Mutational analysis of a minibinder against a mycobacterial nitrate reductase

This site on nitrate reductase from Mycobacteriaceae asks a binder to cover hydrophobic side chains on β-strands while also accommodating polar groups on those strands and charges of both signs nearby. Burying valine and leucine is generally favorable, but a polar group that loses its water usually needs a new partner. The starting design is a helical minibinder of 87 residues. All structures and binding effects described here are computed rather than measured.

Target sequence, possibly a single domain: MRGFVNPGGAASASTAPRPDPGHVRTLKAVVAEVLRLDAEATVVVQQLACVEPGCPPVETVIGVLGTPRRTWKFARPTADISSAELQAHLTDYPEGHDHDHAD

Starting binder sequence: SPFRKIRVSRRLRRRVMRRFMRVYRRHVAGGSDDPGEAILFAAMEALPEVYERFKVSETLQRRFLKELAKMDLEEAMRALRDYLEVQ

Structure prediction before any mutation:
């Protein structure tokens, strides 16, 4: 790890800010509204960081419980996902996506 | 536990428990301070193979996951092992 670390690439994953609870609540509301989820639906918005080789440095995963489960993954901190961006993604991928679209 | 157990192989249960812990650890490292949601998401990532194979209804999936989210980590792991009974 030492000696090959690119300062610009590696530092963002381990130093991502903890998600703001208010922003998390807003994103959950966007999911429920755009997908017209009922009151019993469960939406999860979580920030994950890499703790072992081979995983993404940081990502945000948004999940809706169901069969099949629906998941949207973004290779960015939760703070970097705006409500408008999420709304557009959910509109384009209402059944989820398996890869990162964080542009 | 009020949930009907699912009879699985030892290998499948090990795979589920390993995936659950891997996701949970990444969740903690990502800075979440909501252990119930961390457990919920880790279970959501770990259980799809079981749910698809045994055709578990969406309602039962949600109910079990919500019960796990009320537990601490040790309780949730115990509940997962009890739920996934090795045949």

In the starting model, binder helix 1 hydrogen-bonds to the target strand running from Gln46 to Ala49. Helix 2 covers target Val44, Val61 and Arg69, and helix 3 lies against target Leu65 and its loop. Each variant is made from, and compared with, the best design so far, called the incumbent. All mutations are in the binder.

1. Swap in E37Y+F41L and the design ends up a weaker binder in prediction. On binder helix 2, Glu37 forms a salt bridge with target Lys28 and a hydrogen bond with target Gln46, while binder Phe41 covers target Val44 and Val61. The variant cannot be placed reliably, so its contacts are unknown. Losing the charge or shrinking the hydrophobic cover could each be responsible.

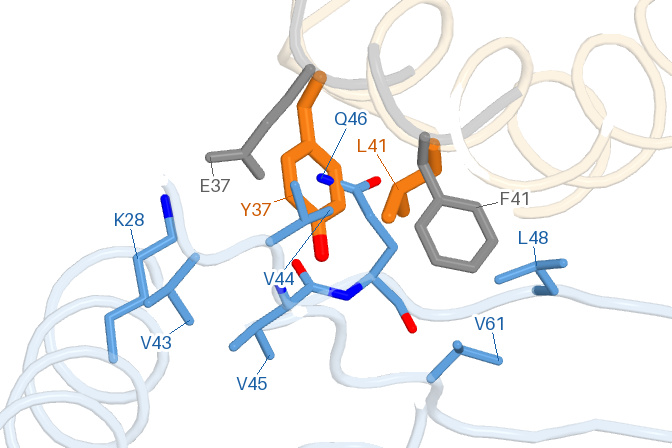
E37Y+F41L laid onto the earlier pose, with old side chains gray, new ones orange and target residues, including Lys28, Val44, Gln46 and Val61, blue. Throughout, dashed lines are the polar contacts of just the one model drawn; only those that persist from model to model count as bonds in the text.

2. With L65W in place, the binder is predicted to match the incumbent. Binder Leu65, on helix 3, rests against the target's own Leu65, and tryptophan keeps that contact. The larger side chain finds no additional partner, which may be why it brings no benefit. Leucine stays.

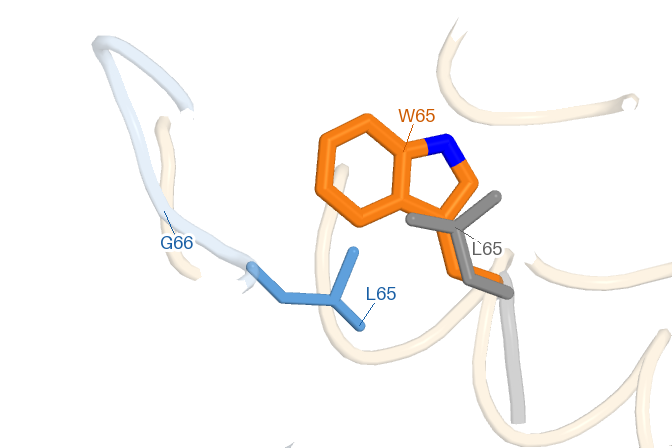
L65W beside target Leu65 and Gly66.

3. Against the target, the A29F+K66Y form is expected to perform worse than the incumbent. Binder Ala29, on helix 1, only grazes target Ala49 and Val51, and binder Lys66, on helix 3, donates a hydrogen bond to the backbone of target Glu40. No dependable model of the new complex emerges, so crowding by phenylalanine and loss of the lysine's bond both remain conjectures.

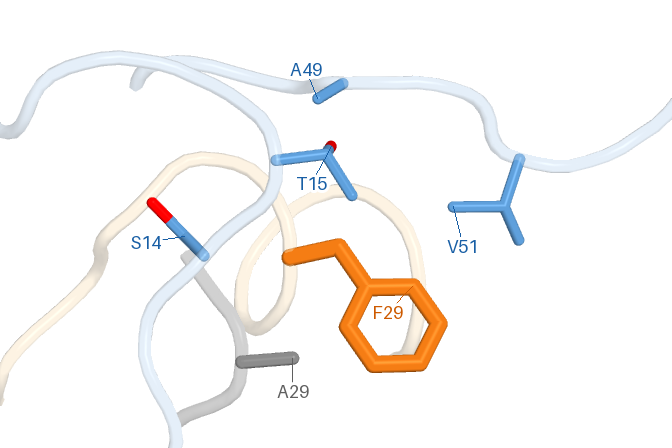
A29F with target Ser14, Thr15, Ala49 and Val51.

4. The computed verdict on G30L+E45R is reduced binding. Binder Gly30, on helix 1, makes a backbone hydrogen bond with target Gln47, and binder Glu45, on helix 2, pairs with target Arg69. The variant's placement is uncertain. Leucine may obstruct the close approach that glycine permits, and arginine may repel the target's arginine, but the two effects cannot be separated.

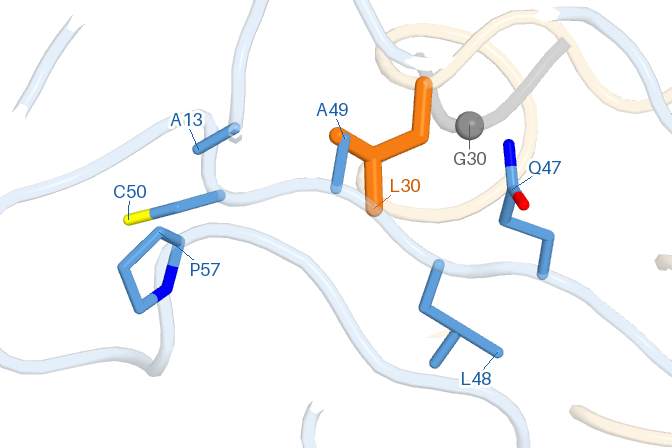
G30L laid onto the earlier pose, with target Gln47, Leu48, Ala49 and Cys50.

5. With K66R, this binder is predicted to grip the target about as well as the incumbent. Arginine makes the same hydrogen bond to the backbone of target Glu40 as lysine does. Either long, cationic donor apparently serves, and the mutation is not kept.

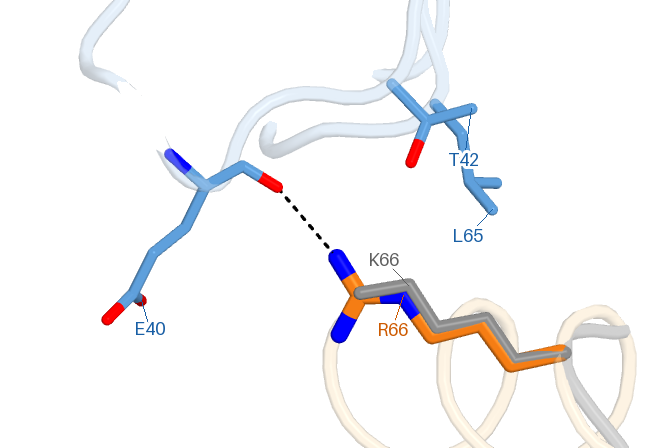
K66R with target Glu40, Thr42 and Leu65, the old binder laid onto the new pose.

6. Swap in R26K and the modelled binding ends up much like the incumbent's. Binder Arg26, on helix 1, lies against target Leu48, shares a backbone-to-backbone hydrogen bond with target Ala49 and forms a salt bridge with target Glu59. Lysine keeps the first two and loses the bridge. It also touches target Cys50, and binder Ala29 settles against target Ala49, so added packing may offset the lost charge pair. Arginine is retained.

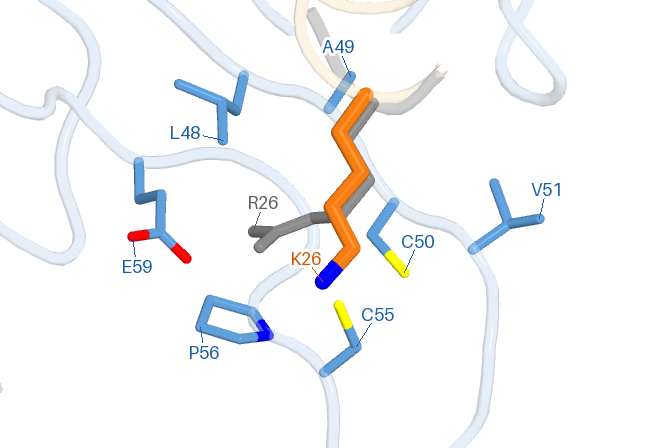
R26K with target Leu48, Ala49, Cys50 and Glu59.

7. With E45M in place, the binder is predicted to outbind the incumbent. Binder Glu45 gives up its salt bridge with target Arg69, and methionine instead packs against that arginine, with a backbone hydrogen bond between them. Exposed salt bridges compete with water, so covering the arginine's aliphatic stem may be worth more. Elsewhere, binder Arg62 gains packing and a salt bridge with target Glu40, while binder Ser32, Leu40 and Lys66 lose their respective contacts with target Gln46, Val44 and Glu40. The benefit may therefore not be purely local. E45M is carried forward.

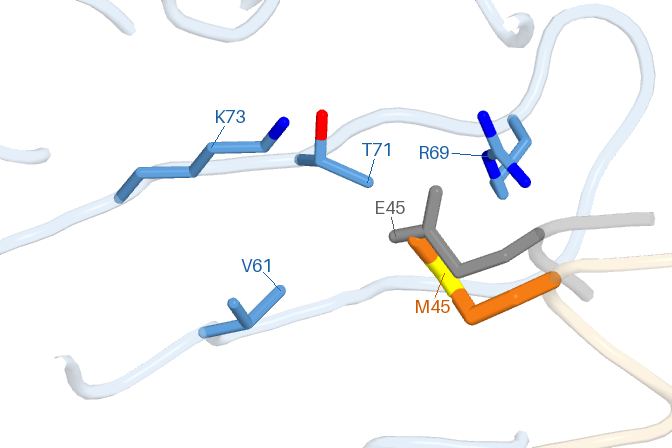
E45M with target Val61, Arg69, Thr71 and Lys73.

8. Against the target, the G30Q+E49L form performs far worse than the incumbent in the calculation. Binder Gly30 bonds through the backbone with target Gln47, whereas binder Glu49, on helix 2, has no stable partner. The variant yields no trustworthy pose. A second setback involving Gly30 suggests little room for a side chain there, although neither variant changes that position alone.

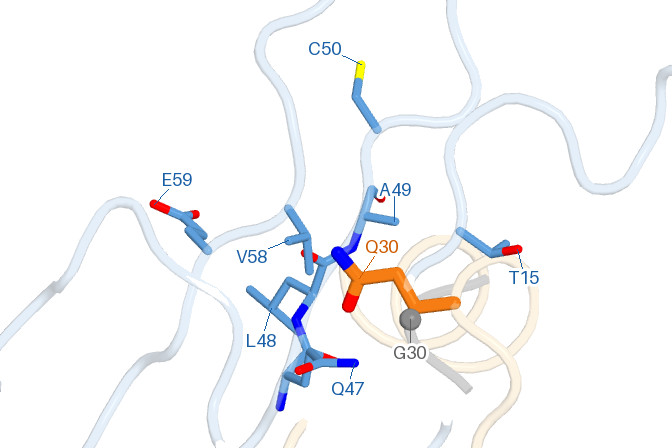
G30Q laid onto the earlier pose, with target Gln47, Leu48, Ala49 and Glu59.

9. The predicted verdict on E58Q+L65Y is reduced binding. Both helix 3 positions keep their partners, target Gly66 and Leu65 respectively. However, binder Met45 loses its backbone hydrogen bond with target Arg69, and binder Arg62 disengages from target Glu40. This hints at a shift in how the helices sit, which neither mutation can be singled out as causing.

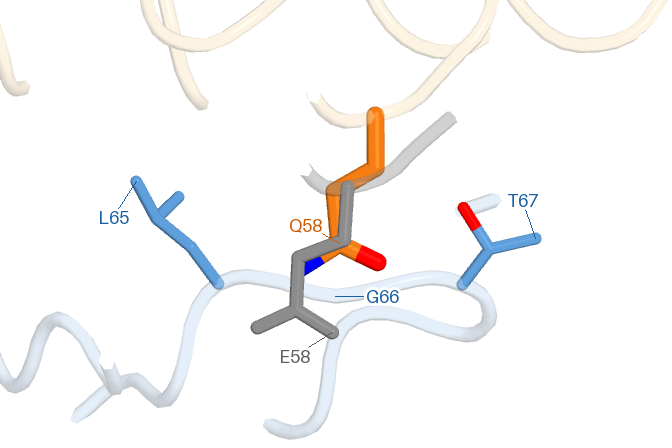
E58Q with target Leu65, Gly66 and Thr67.

10. With E58K, this binder is expected to grip the target less well. Binder Glu58 rests on target Gly66, but lysine meets target Thr67 instead, and binder Met44 loses contact with target Val44, Gly63 and Val64. A charge reversal beside the loop thus seems to loosen the packing of helix 2 on the strands.

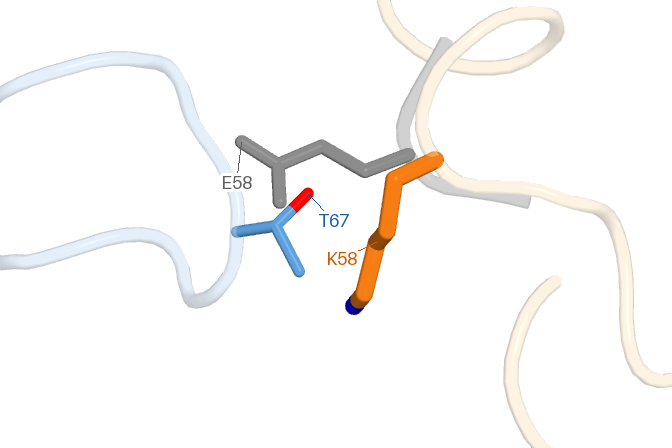
E58K with target Thr67, the old binder laid onto the new pose.

11. Swap in R19Y+R25Y and the result is a weaker predicted binder. On helix 1, binder Arg19 touches the target's terminal Asp103 and hydrogen-bonds to its backbone, while binder Arg25 merely brushes target Val51. Neither tyrosine holds a steady contact. Binder Leu40 regains target Val44, but binder Met44 and Arg62 lose target Val64 and Glu40 respectively. Removing a cation from beside an acidic chain end is a plausible cause, though it is not tested alone.

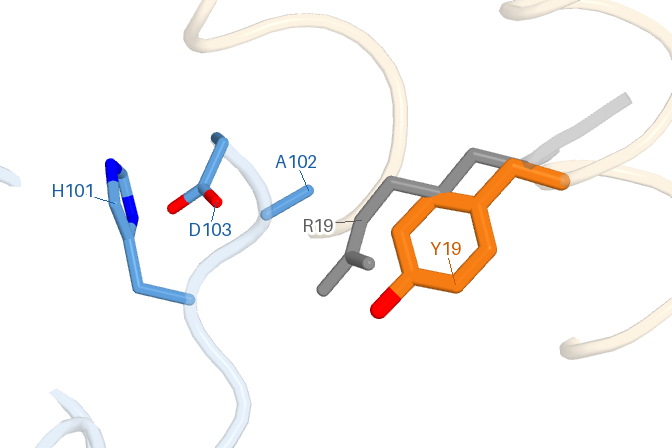
R19Y with target His101, Ala102 and Asp103.

12. With V23L+E67S in place, the binder is predicted to outbind the incumbent by a wide margin. Binder Val23, on helix 1, has no lasting target contact, whereas leucine, one carbon longer, reaches target Asp103. Position 67, on helix 3, has no steady partner as glutamate or serine. Binder Arg22 also gains a salt bridge with target Glu52, and binder Gln61 comes to rest on target Leu65. Only the leucine makes a direct contact, but serine could act through net charge or helix positioning, so the credit belongs to the pair. Both are carried forward.

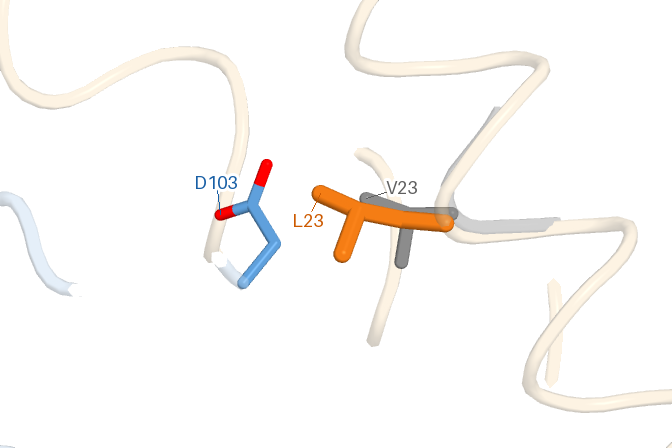
V23L with target Asp103.

13. Against the target, the R62Y form is computed to perform worse than the incumbent. Binder Arg62, on helix 3, packs against target Glu40 and Leu65 and hydrogen-bonds to the backbone of that glutamate. Tyrosine keeps only the leucine contact. Binder Glu58 and Gln61 also withdraw from target Leu65, and binder Met45 loses its hydrogen bond with target Arg69. In this design, the link to target Glu40 seems to help seat helix 3.

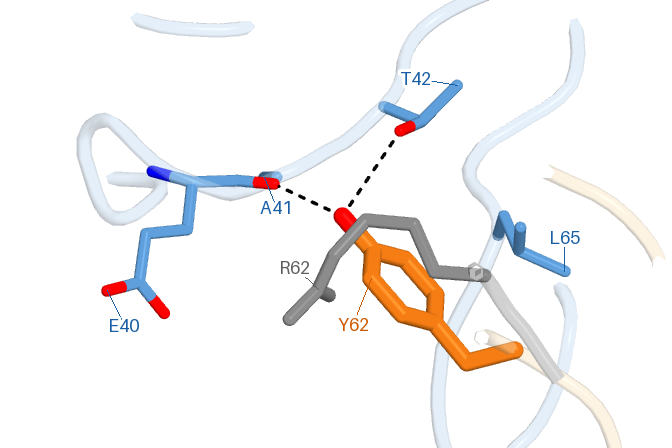
R62Y with target Glu40, Ala41, Thr42 and Leu65.

14. The modelled verdict on H27F is greatly reduced binding. Binder His27, on helix 1, lies against target Gln46 and Leu48 and hydrogen-bonds to the glutamine. Phenylalanine keeps the packing but cannot make that bond. Some contacts form elsewhere, including a hydrogen bond from binder Ser32 to target Gln46, yet binder Arg22, Phe41 and Met44 lose target Glu52, Leu48 and Val44 respectively. A larger, nonpolar ring against the polar amide may unsettle the surrounding interface.

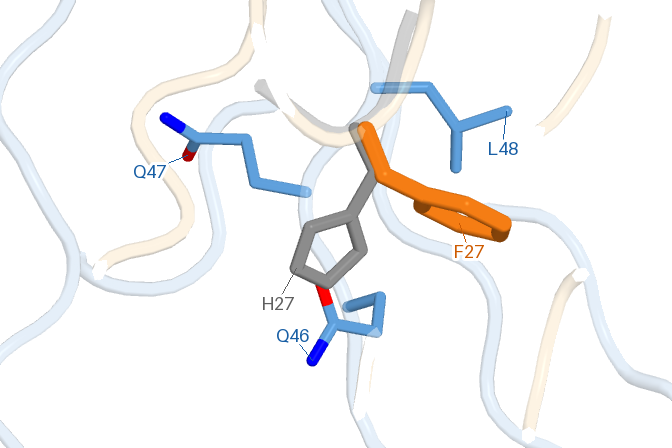
H27F with target Gln46, Gln47 and Leu48.

15. With L65F, this binder is predicted to grip the target far worse. Phenylalanine touches target Leu65 just as leucine does, and the only loss is the packing of binder Arg62 against target Glu40. The contacts do not explain so large a drop. Nor does size alone, since tryptophan is tolerated here in the starting design.

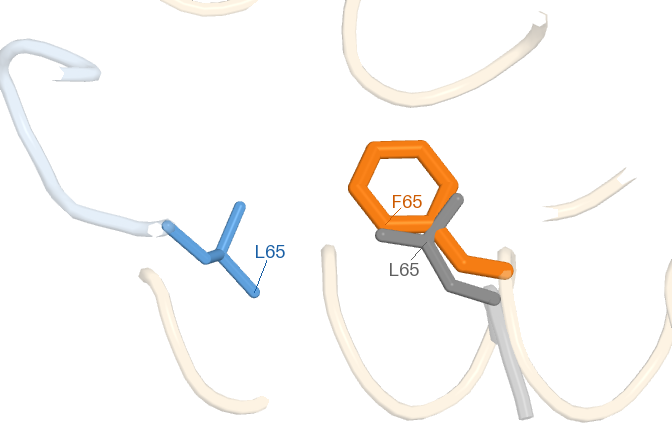
L65F beside target Leu65.

16. Swap in V28I and the design is expected to bind much as the incumbent does. Binder Val28, on helix 1, has no consistent target partner, and isoleucine only skims target Thr15. A new contact between binder Glu52 and target Pro68 brings no evident advantage, and valine stays.

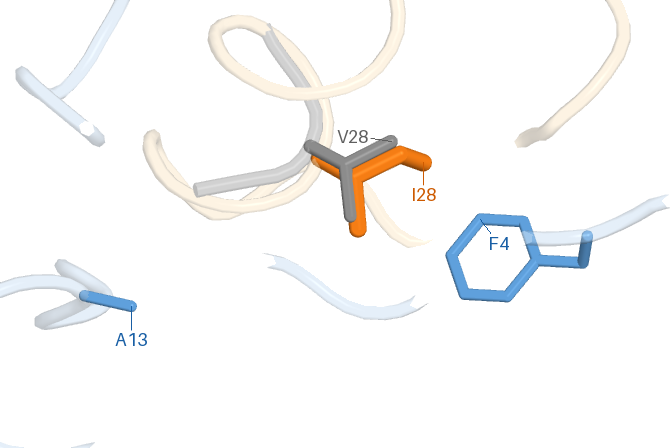
V28I with target Phe4 and Ala13.

17. With H27A in place, the binder far outbinds the incumbent in prediction. Alanine still touches target Gln46 but gives up histidine's hydrogen bond and its contact with target Leu48, while binder Leu40 regains target Val44. The hydrogen bond is evidently dispensable, so its loss alone cannot account for H27F. Together, the two variants suggest that bulk is the issue, and that a methyl group lets the binder settle better onto the strand. H27A is carried forward.

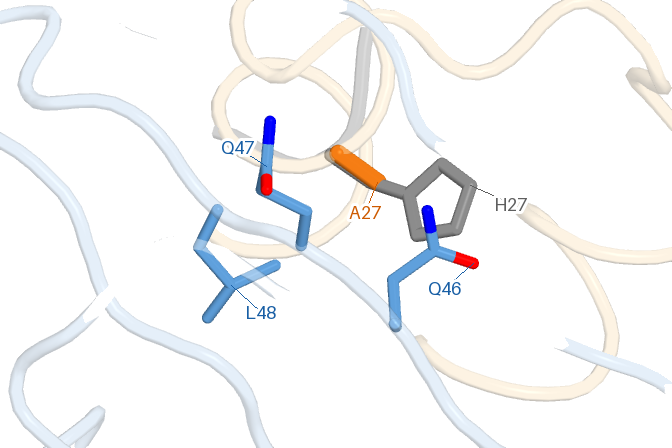
H27A with target Gln46, Gln47 and Leu48.

18. Against the target, the V28A form is predicted to perform on a par with the incumbent. Neither valine nor alanine engages the target steadily, and the only gain is packing between binder Arg22 and target Glu52. As with V28I, the position seems indifferent to modest changes in size. The mutation is not kept.

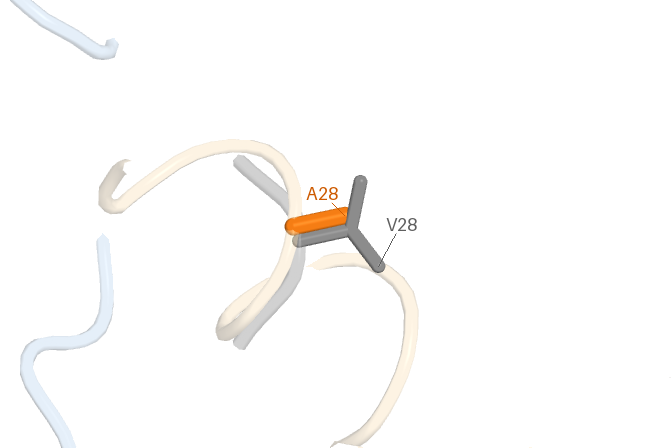
V28A, with no target residue close enough to be drawn.

19. The computed verdict on L40F+R62F is essentially unchanged binding. On helix 2, binder Phe40 covers target Thr42 and Val44 just as leucine does. Binder Phe62 keeps target Leu65 but trades arginine's packing and salt bridge with target Glu40 for contact with target Thr42. Binder Asp33, Glu52 and Val56 gain contacts with target Arg18, Pro68 and Thr67 respectively, while binder Glu37 loses its bridge to target Lys28. Gains and losses may cancel, so the result for R62Y does not amount to a ban on aromatic rings. Neither mutation is kept.

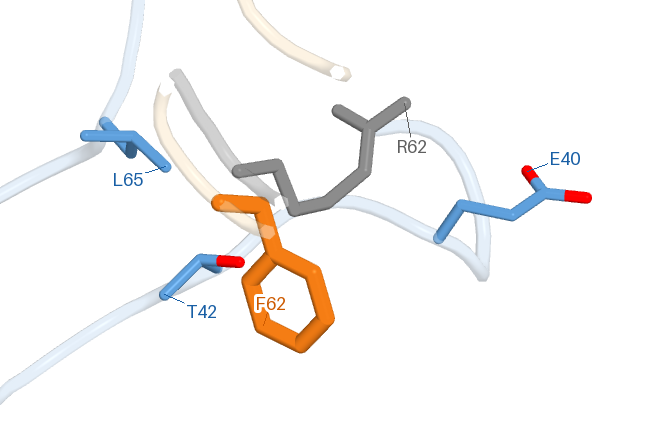
R62F with target Glu40, Thr42 and Leu65.

The best design overall is variant 17, which carries V23L+H27A+E45M+E67S. It is predicted to bind far better than the starting design, and its interface is modelled with confidence.

Final binder sequence: SPFRKIRVSRRLRRRVMRRFMRLYRRAVAGGSDDPGEAILFAAMMALPEVYERFKVSETLQRRFLKSLAKMDLEEAMRALRDYLEVQ

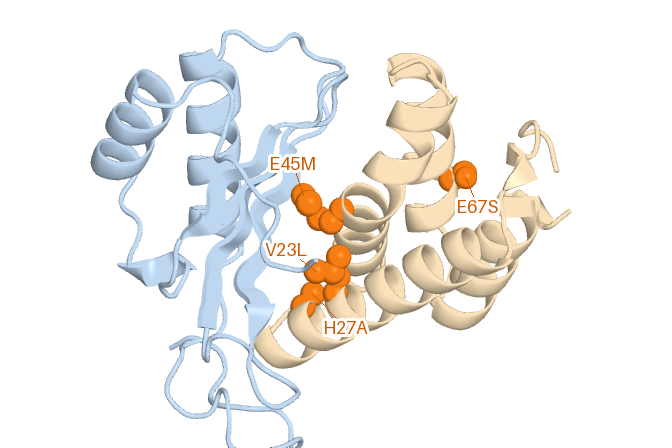
The whole final complex, with the target pale blue, the binder pale orange and the side chains that differ from the start as orange spheres.

The predictions favor a hydrophobic center on binder helix 2. Binder Leu40, Phe41 and Met44 cover the strand surface around target Val44, Val61 and Gly63, and at position 45 methionine suits target Arg69 better than an opposite charge does. On helix 1, they favor small residues facing target Gln46 and Gln47: alanine at 27 and, less certainly, glycine at 30. Binder position 26 bonds to the backbone of target Ala49 as either arginine or lysine. Leucine at 23 is favored together with serine at 67. On helix 3, binder Glu58, Gln61, Arg62 and Leu65 gather around target Leu65.

Around this center, the favored design matches charges, pairing binder Arg19, Arg22, Arg26 and Arg62 with target Asp103, Glu52, Glu59 and Glu40, and binder Asp33 and Glu37 with target Arg18 and Lys28. Some of these bridges appear replaceable by packing. The predictions argue against phenylalanine at binder positions 27 and 65, lysine at 58 and tyrosine at 62. Paired mutations add weaker cautions against replacing binder Arg19, Gly30, Glu37 or Phe41. No variant that adds an aromatic ring improves predicted binding, and the gains instead accompany aliphatic or methionine side chains that appear to fit the available space.